# Mutating a nanobody against ribosomal protein uL24

The target is large ribosomal subunit protein uL24 from Nitratidesulfovibrio vulgaris.

Target sequence: MKQFRIRKDDKVVVIAGKDKGKIGKVLKVLPKKDGVLVEKVNMVKRHMRANPYRQQPGGIIEKEMPLDISNVMVMCDACAKATKVGYRYTEDGKKVRFCKKCNEIIG

Starting nanobody, numbered sequentially along the chain: EVQLVESGGGVVQPGGSLRLSCAASGFTFSRYDMYWYRQAAGIERELIASIYTDGSTDYVDSVKGRFTISRDNSENTMYLQMNSLRAEDTGLYYCAALGRPSADTDDWDFYWGQGTLVTVSS

Modelled complex:
């Protein structure tokens, strides 16, 4: 089951693939590709041409490429564990995410 | 209770060597992938070495060829042999474990140790 409960700015751990064990912050969720961009994870090197109009000198840069969203799990800040994410409603009727291991709200 | 206890940190001159240990208890050690992270002052923890349940290993480029990760499943202990140490290797070194309690769950455990300090200075 693919997990769409992951959002931008979540802390995640990679649980499968070449980057297994790495922890990073979600930069972007790509729902159409079932993918996620995670800061400093799945890096590739990219040649960038110089652009003097933007004061860009050119060279080789590193850029994050998408991971399959099923290859990551949310890390709960409260309990420091990898966790599945649940949903519940606050007293105001707002839907929030919670850590299934410690029951703290994630956001 | 799960425990990961690092040891072997200390002060060493550039070019020197240290061997770190991570003693594990409270879980089935052989079922978990094991990791070393390091944290320099003012920087987030970075993964530097991995050793998987099948014994295979991965390293970041900055330590490749200088550091060797190993594990002894009969002693529930992971090691990091650090050779040719440089000033930029200074930091807190953490062990970590990632795995599942059983093959039937899609739930994952992630555990941290408390860290051991390595200082490389002349």
């Amino acid at each position: 089951m693919k997990q769409f409960r992951i959002r931008k700015d979540d802390k995640v751990v990679v649980i499968a693939g070449k980057d297994k064990g790495k922890i990073g912050k979600v930069l972007k969720v790509l729902p159409k590709k079932d993918g996620v961009l995670v800061e400093k994870v799945n890096m590739v090197k990219r040649h960038m041409r110089a652009n003097p109009y933007r004061q860009q000198p050119g060279g080789i840069i590193e850029k994050e490429m998408p991971l399959d969203i099923s290859n990551v799990m949310v890390m709960c800040d409260a309990c420091a564990k990898a966790t599945k994410v649940g949903y519940r409603y606050t007293e105001d009727g707002k839907k929030v995410r919670f850590c299934k291991k410690c029951n703290e709200i994630i956001g | 209770e799960v425990q990961l206890v690092e040891s072997g940190g200390g002060v060493v001159q550039p070019g020197g060597s240290l061997r770190l240990s991570c003693a594990a208890s409270g879980f089935t050690f052989s079922r978990y992938d094991m990791y070393w992270y390091r944290q320099a002052a003012g920087i987030e923890r970075e993964l530097i070495a991995s050793i998987y349940t099948d014994g295979s290993t991965d390293y970041v480029d900055s330590v490749k060829g200088r550091f060797t990760i190993s594990r002894d499943n009969s002693e529930n202990t992971m090691y990091l042999q650090m050779n040719s140490l440089r000033a930029e290797d200074t930091g807190l070194y953490y062990c970590a474990a990632l795995g599942r309690p059983s093959a039937d769950t899609d739930d994952w455990d992630f555990y941290w140790g408390q860290g051991t300090l390595v200082t490389v200075s002349s």

All structures and binding effects here are computed estimates that would need experiments to confirm them.

Step 1. If Tyr32Phe is made in the binder's CDR1, binding is predicted to improve slightly. The mutation removes a hydroxyl and keeps the aromatic ring. Neither side chain makes steady contact with the target, so the contacts do not explain the gain. Phe32 is carried forward in the running best.

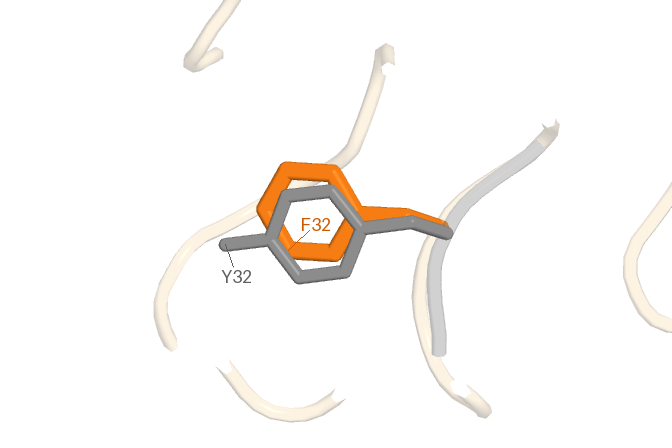
Tyr32Phe, with the old side chain in gray and the new one in orange; target residues are blue in close-ups, but none is near enough to be drawn here. Only one of the repeated predictions is pictured each time, with dashes for its possible hydrogen bonds; some don't hold up in repeat predictions, and the text doesn't count them.

Step 2. Should Asp106Ser be made in CDR3, recognition of the target is expected to stay about the same. The salt bridge to target Lys84 becomes a hydrogen bond. Elsewhere, binder Asp107 loses its salt bridge to target Lys101, while binder Tyr35 gains a hydrogen bond to the backbone of target Lys20. A charge at 106 appears dispensable, but serine offers no advantage and is not kept.

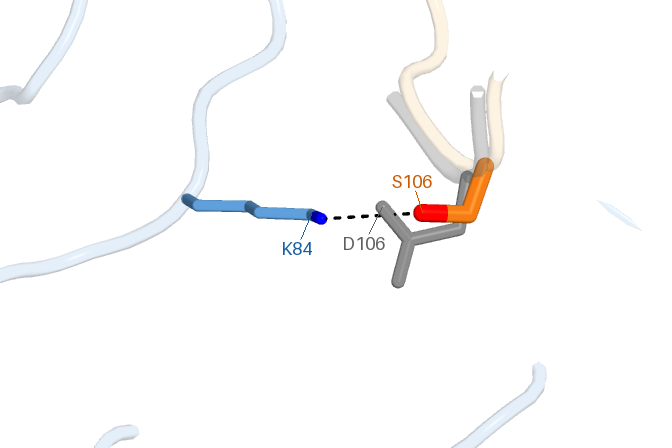
Asp106Ser beside target Lys84.

Step 3. The Asp58Glu/Trp108Tyr variant seems, in the prediction, to bind about as strongly as the running best. In CDR2, Glu58 grazes target Lys18, where aspartate had no steady contact. In CDR3, Tyr108 preserves tryptophan's packing against target Ile15 and Met73 and its backbone hydrogen bond to Lys101. Target Lys20 loses contact with binder positions 35, 98 and 108 but picks up Tyr52, and the binder's Asp107 salt bridge disappears. These changes may offset one another, and neither mutation is kept.

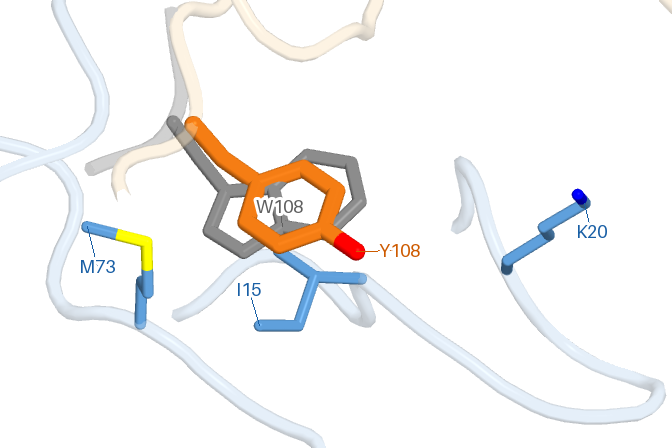
Trp108Tyr with target Ile15, Lys20 and Met73.

Step 4. If Trp108Leu is made, predicted binding is severely compromised. Tryptophan lies against target Ile15, Lys20 and Met73, whereas the leucine variant cannot be placed on the target with confidence. Leucine is hydrophobic too, which suggests that this patch needs the broad, flat surface of an aromatic ring. The running best retains Trp108.

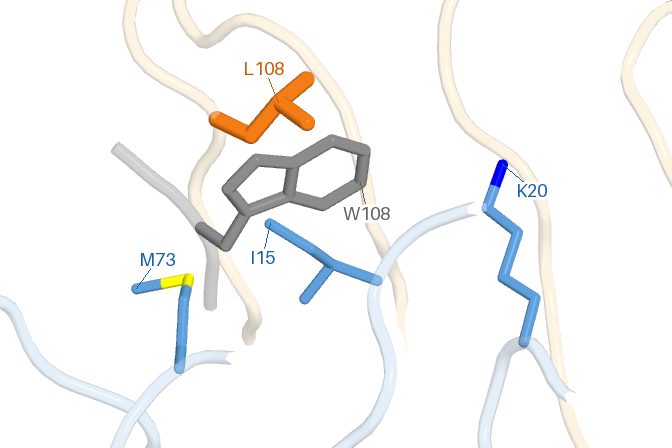
Trp108Leu with target Ile15, Lys20 and Met73.

Step 5. Should Asp109Tyr be made in CDR3, recognition is predicted to deteriorate. Aspartate forms a salt bridge with target Lys101, while tyrosine only rests against that lysine. Binder Tyr35 gains a hydrogen bond to the backbone of target Lys20, but this apparently cannot make up for the missing charge pair. The mutation is dropped.

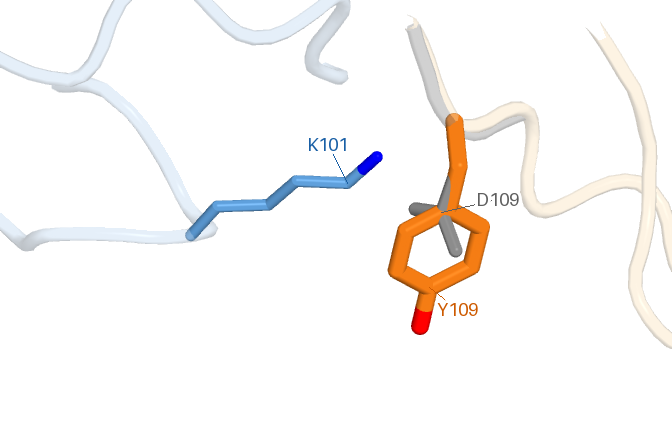
Asp109Tyr beside target Lys101.

Step 6. It seems from the prediction that the Asp106Ser/Phe110Met variant binds less strongly than the running best. Ser106 again trades the salt bridge with target Lys84 for a hydrogen bond. In CDR3, Met110 keeps phenylalanine's contacts with target Val13 and Met75 but loses Ile23, and a salt bridge appears between binder Asp61 and target Lys45. Since Asp106Ser alone is about neutral, the reduced hydrophobic packing at 110 is the likelier cause. Neither mutation is kept.

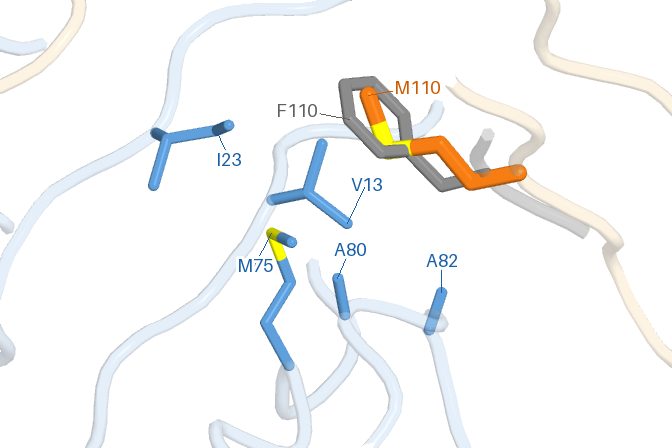
Phe110Met among target Val13, Ile23, Met75, Ala80 and Ala82.

Step 7. If Tyr35Ser is made in CDR1, binding is expected to suffer. The tyrosine ring lies across target Lys20 and Gly21, and the much shorter serine makes no lasting contact. Binder Asp107 also shifts its salt bridge from target Lys101 to Lys84. Glycine leaves the backbone accessible to a flat ring, and losing that close fit plausibly explains the decline. Tyr35 stays.

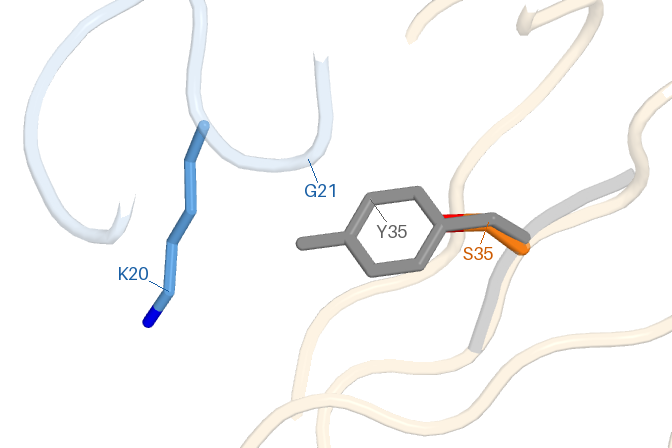
Tyr35Ser with target Lys20 and Gly21.

Step 8. Should Asp106Trp/Phe110Tyr be made, predicted recognition deteriorates sharply. In the running best, Asp106 pairs with target Lys84 and Phe110 sits against target Val13, Ile23 and Met75. The variant has no reliable binding arrangement to compare with this. Either the bulk at 106 or a hydroxyl pushed into a nonpolar patch could be responsible, and the step cannot separate them. Both are discarded.

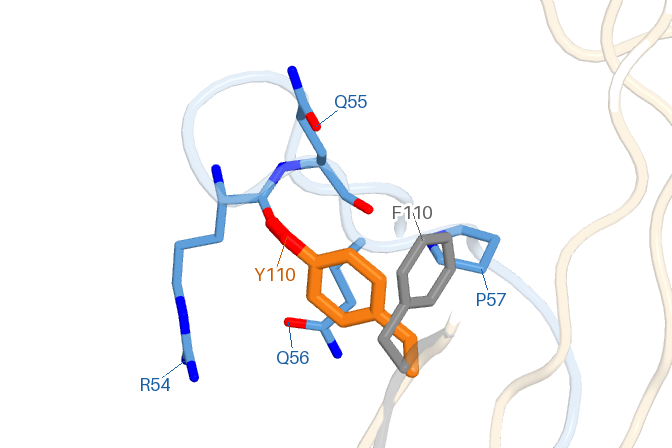
Phe110Tyr, with the old binder laid onto the new pose, near target Arg54, Gln55, Gln56 and Pro57.

Step 9. The Leu98Gly/Asp109Glu variant appears, as modelled, to bind slightly more strongly than the running best. Gly98 in CDR3 gives up leucine's contacts with target Ile15 and Lys20, while Glu109 maintains the salt bridge to target Lys101 with a longer side chain. Binder Tyr52 now meets target Lys20, and binder Trp112 reaches target Met75. Meanwhile, binder Asp107, Trp108 and Phe110 lose their respective contacts with target Lys101, Lys20 and Ile23. The loop may be settling differently, though neither mutation can be credited alone. Both are carried forward.

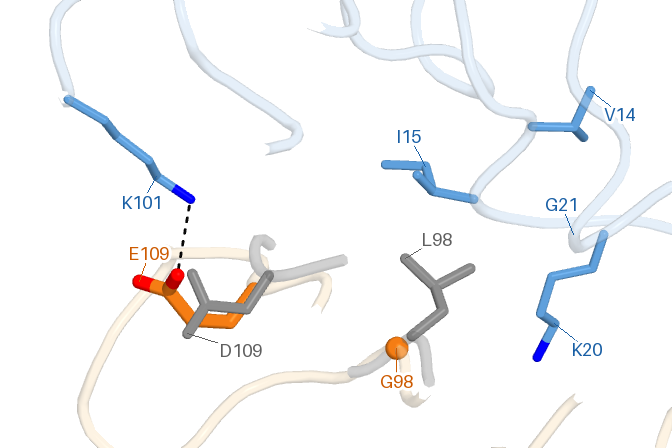
Leu98Gly/Asp109Glu with target Val14, Ile15, Lys20, Gly21 and Lys101.

Step 10. If Tyr52Phe/Phe110Met is made, predicted binding is essentially untouched. Phe52 in CDR2 leans on target Lys20 as tyrosine does, and Met110 takes over the contact with target Val13. Binder Glu44 gains a salt bridge to target Lys11. Methionine may cost less than in step 6 because Phe110 has already lost its contact with target Ile23, or Phe52 may be masking a penalty. The running best is unchanged.

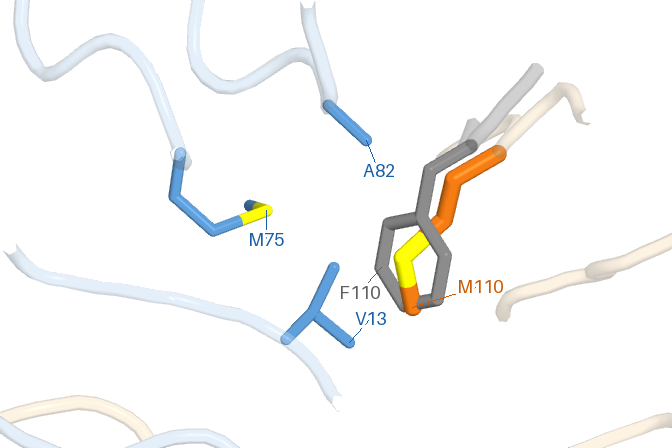
Phe110Met with target Val13, Met75 and Ala82.

Step 11. Should Tyr52Phe/Asp104Ser be made, recognition is expected to improve slightly. The ring at 52 still lies against target Lys20, so that contact does not seem to need the hydroxyl. Position 104 in CDR3 has no steady target contact before or after. The contacts offer no clear reason for the gain, and neither mutation is tested alone. Both join the running best.

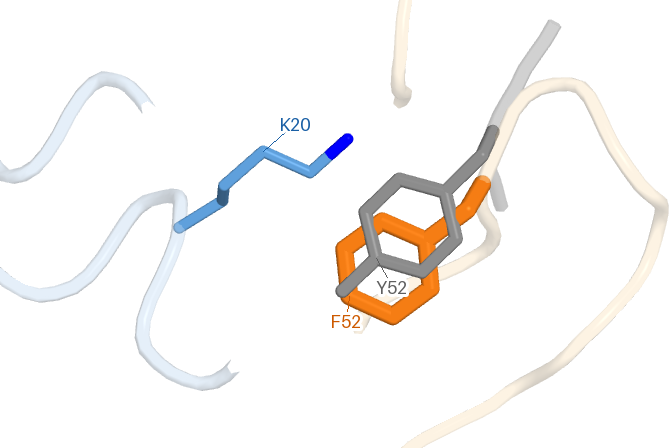
Tyr52Phe beside target Lys20.

Step 12. It seems that the Trp108Val variant binds far less strongly than the running best in the prediction. By now Trp108 spans target Val13, Ile15, Met73 and Ala82, and with valine no convincing complex emerges. A short, branched side chain probably cannot cover this hydrophobic surface, in line with the result for leucine in step 4. Valine is rejected.

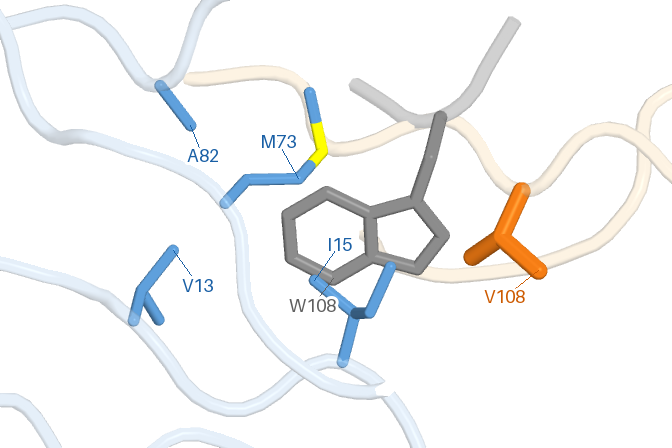
Trp108Val among target Val13, Ile15, Met73 and Ala82.

Step 13. If Glu109His is made, binding is predicted to be badly compromised. Glutamate pairs with target Lys101, but histidine is mostly neutral and cannot supply the negative charge, and the binder's placement becomes uncertain. Together with the tyrosine in step 5, this suggests that an aromatic ring is a poor substitute for an acid here. Glu109 stays.

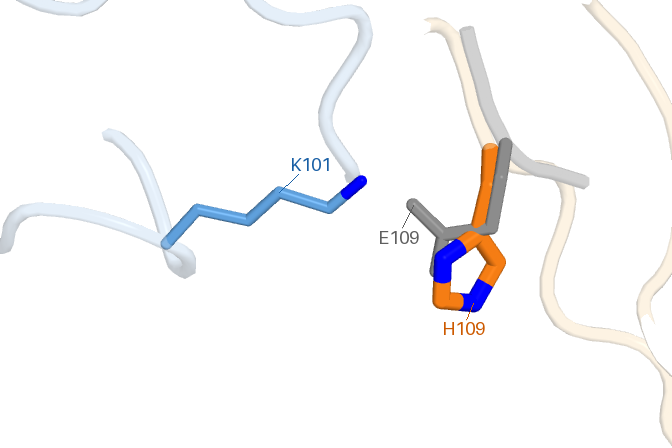
Glu109His beside target Lys101.

Step 14. Should Asp33Gln be made in CDR1, computed recognition falls steeply. Asp33 forms a salt bridge with target Lys20, the lysine that binder Tyr35 and Phe52 also touch. Glutamine is longer and uncharged, and the variant finds no dependable position on the target. The charge pair probably helps anchor this side of the interface, and Asp33 is retained.

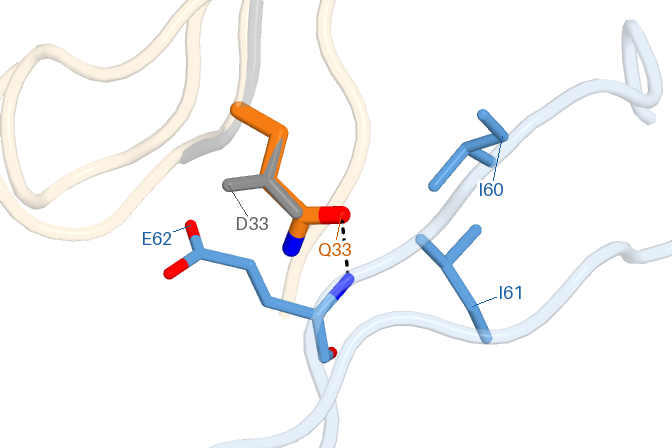
Asp33Gln, with the old binder laid onto the new pose, near target Ile60, Ile61 and Glu62.

Step 15. The Asp33Gln/Glu109Gln variant is predicted to bind far less strongly than the running best. Neutral amides replace the acids that pair with target Lys20 and Lys101, and no trustworthy complex results. Because Asp33Gln is already so damaging alone, this step says little about the separate cost of Gln109. Neither mutation is kept.

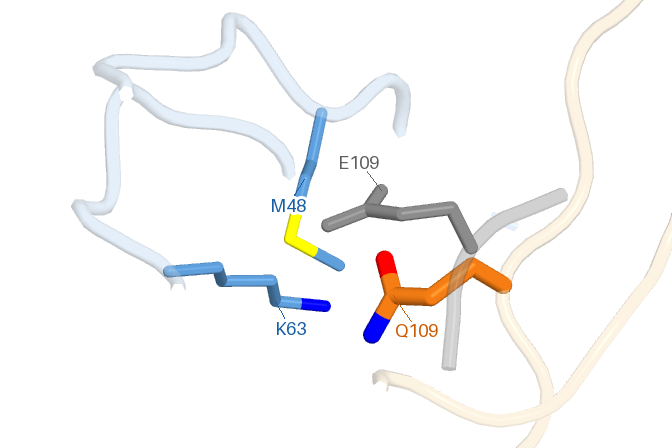
Glu109Gln, with the old binder laid onto the new pose, near target Met48 and Lys63.

Step 16. If Asp58Phe/Phe110Leu is made, binding is expected to be greatly weakened. In the running best, Asp58 only brushes target Lys18 and Phe110 contacts target Val13. The variant's orientation is too uncertain for its contacts to be interpreted. A bulky nonpolar group near a lysine, the loss of the ring at 110, or both could be at fault. The pair is dropped.

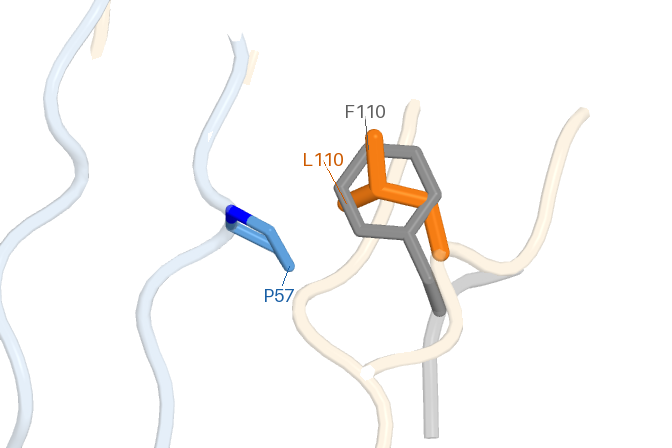
Phe110Leu, with the old binder laid onto the new pose, near target Pro57.

Step 17. Should Trp108Tyr be made, recognition is predicted to improve. Tyrosine keeps the packing against target Ile15 and Met73, gives up Val13 and Ala82, and restores the backbone hydrogen bond to target Lys101. The smaller ring may cover enough of the patch while letting the backbone sit more favorably. The same mutation brings no net gain in step 3, but there it comes with Asp58Glu in an earlier design, so context appears to matter. Tyr108 is kept.

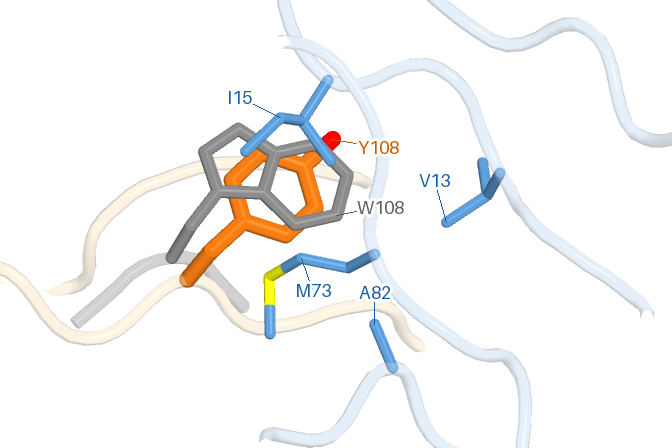
Trp108Tyr among target Val13, Ile15, Met73 and Ala82.

The best design overall carries Tyr32Phe/Tyr52Phe/Leu98Gly/Asp104Ser/Trp108Tyr/Asp109Glu. It is predicted to bind far better than the starting nanobody, with moderate confidence in the modelled interface.

Final sequence: EVQLVESGGGVVQPGGSLRLSCAASGFTFSRFDMYWYRQAAGIERELIASIFTDGSTDYVDSVKGRFTISRDNSENTMYLQMNSLRAEDTGLYYCAAGGRPSASTDDYEFYWGQGTLVTVSS

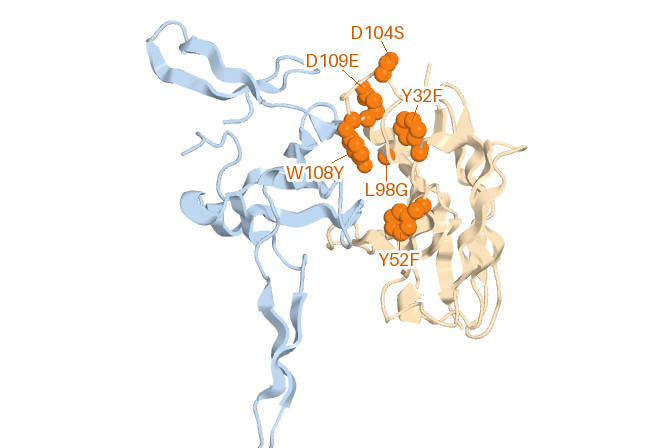
The whole final complex, with the target in pale blue, the binder in pale orange and the side chains that differ from the start as orange spheres.

Against this target, the predictions favor acids facing Lys20 and Lys101, and aromatic rings over the neighboring nonpolar surface. On the binder, that means aspartate at 33 and aspartate or glutamate at 109. Position 108 needs an aromatic side chain against target Ile15 and Met73, with tyrosine preferred in the final setting. Binder Tyr35 covers target Lys20 and Gly21, and a ring at 52 also meets that lysine. Phenylalanine is the best-supported choice at 110, against target Val13 and Met75.

The binder's framework contributes too, although no step mutates it. Tyr37 and Leu47 lie along target Gly21 to Ile23, and Trp112 contacts target Ile23, Met75 and Ala80.

The predictions argue against removing the charge at binder position 33 or 109, putting leucine or valine at 108, or shrinking Tyr35 to serine. Replacing Phe110 also looks risky, though it is only ever changed alongside another residue. The salt bridges from binder Asp106 and Asp107 appear far less important.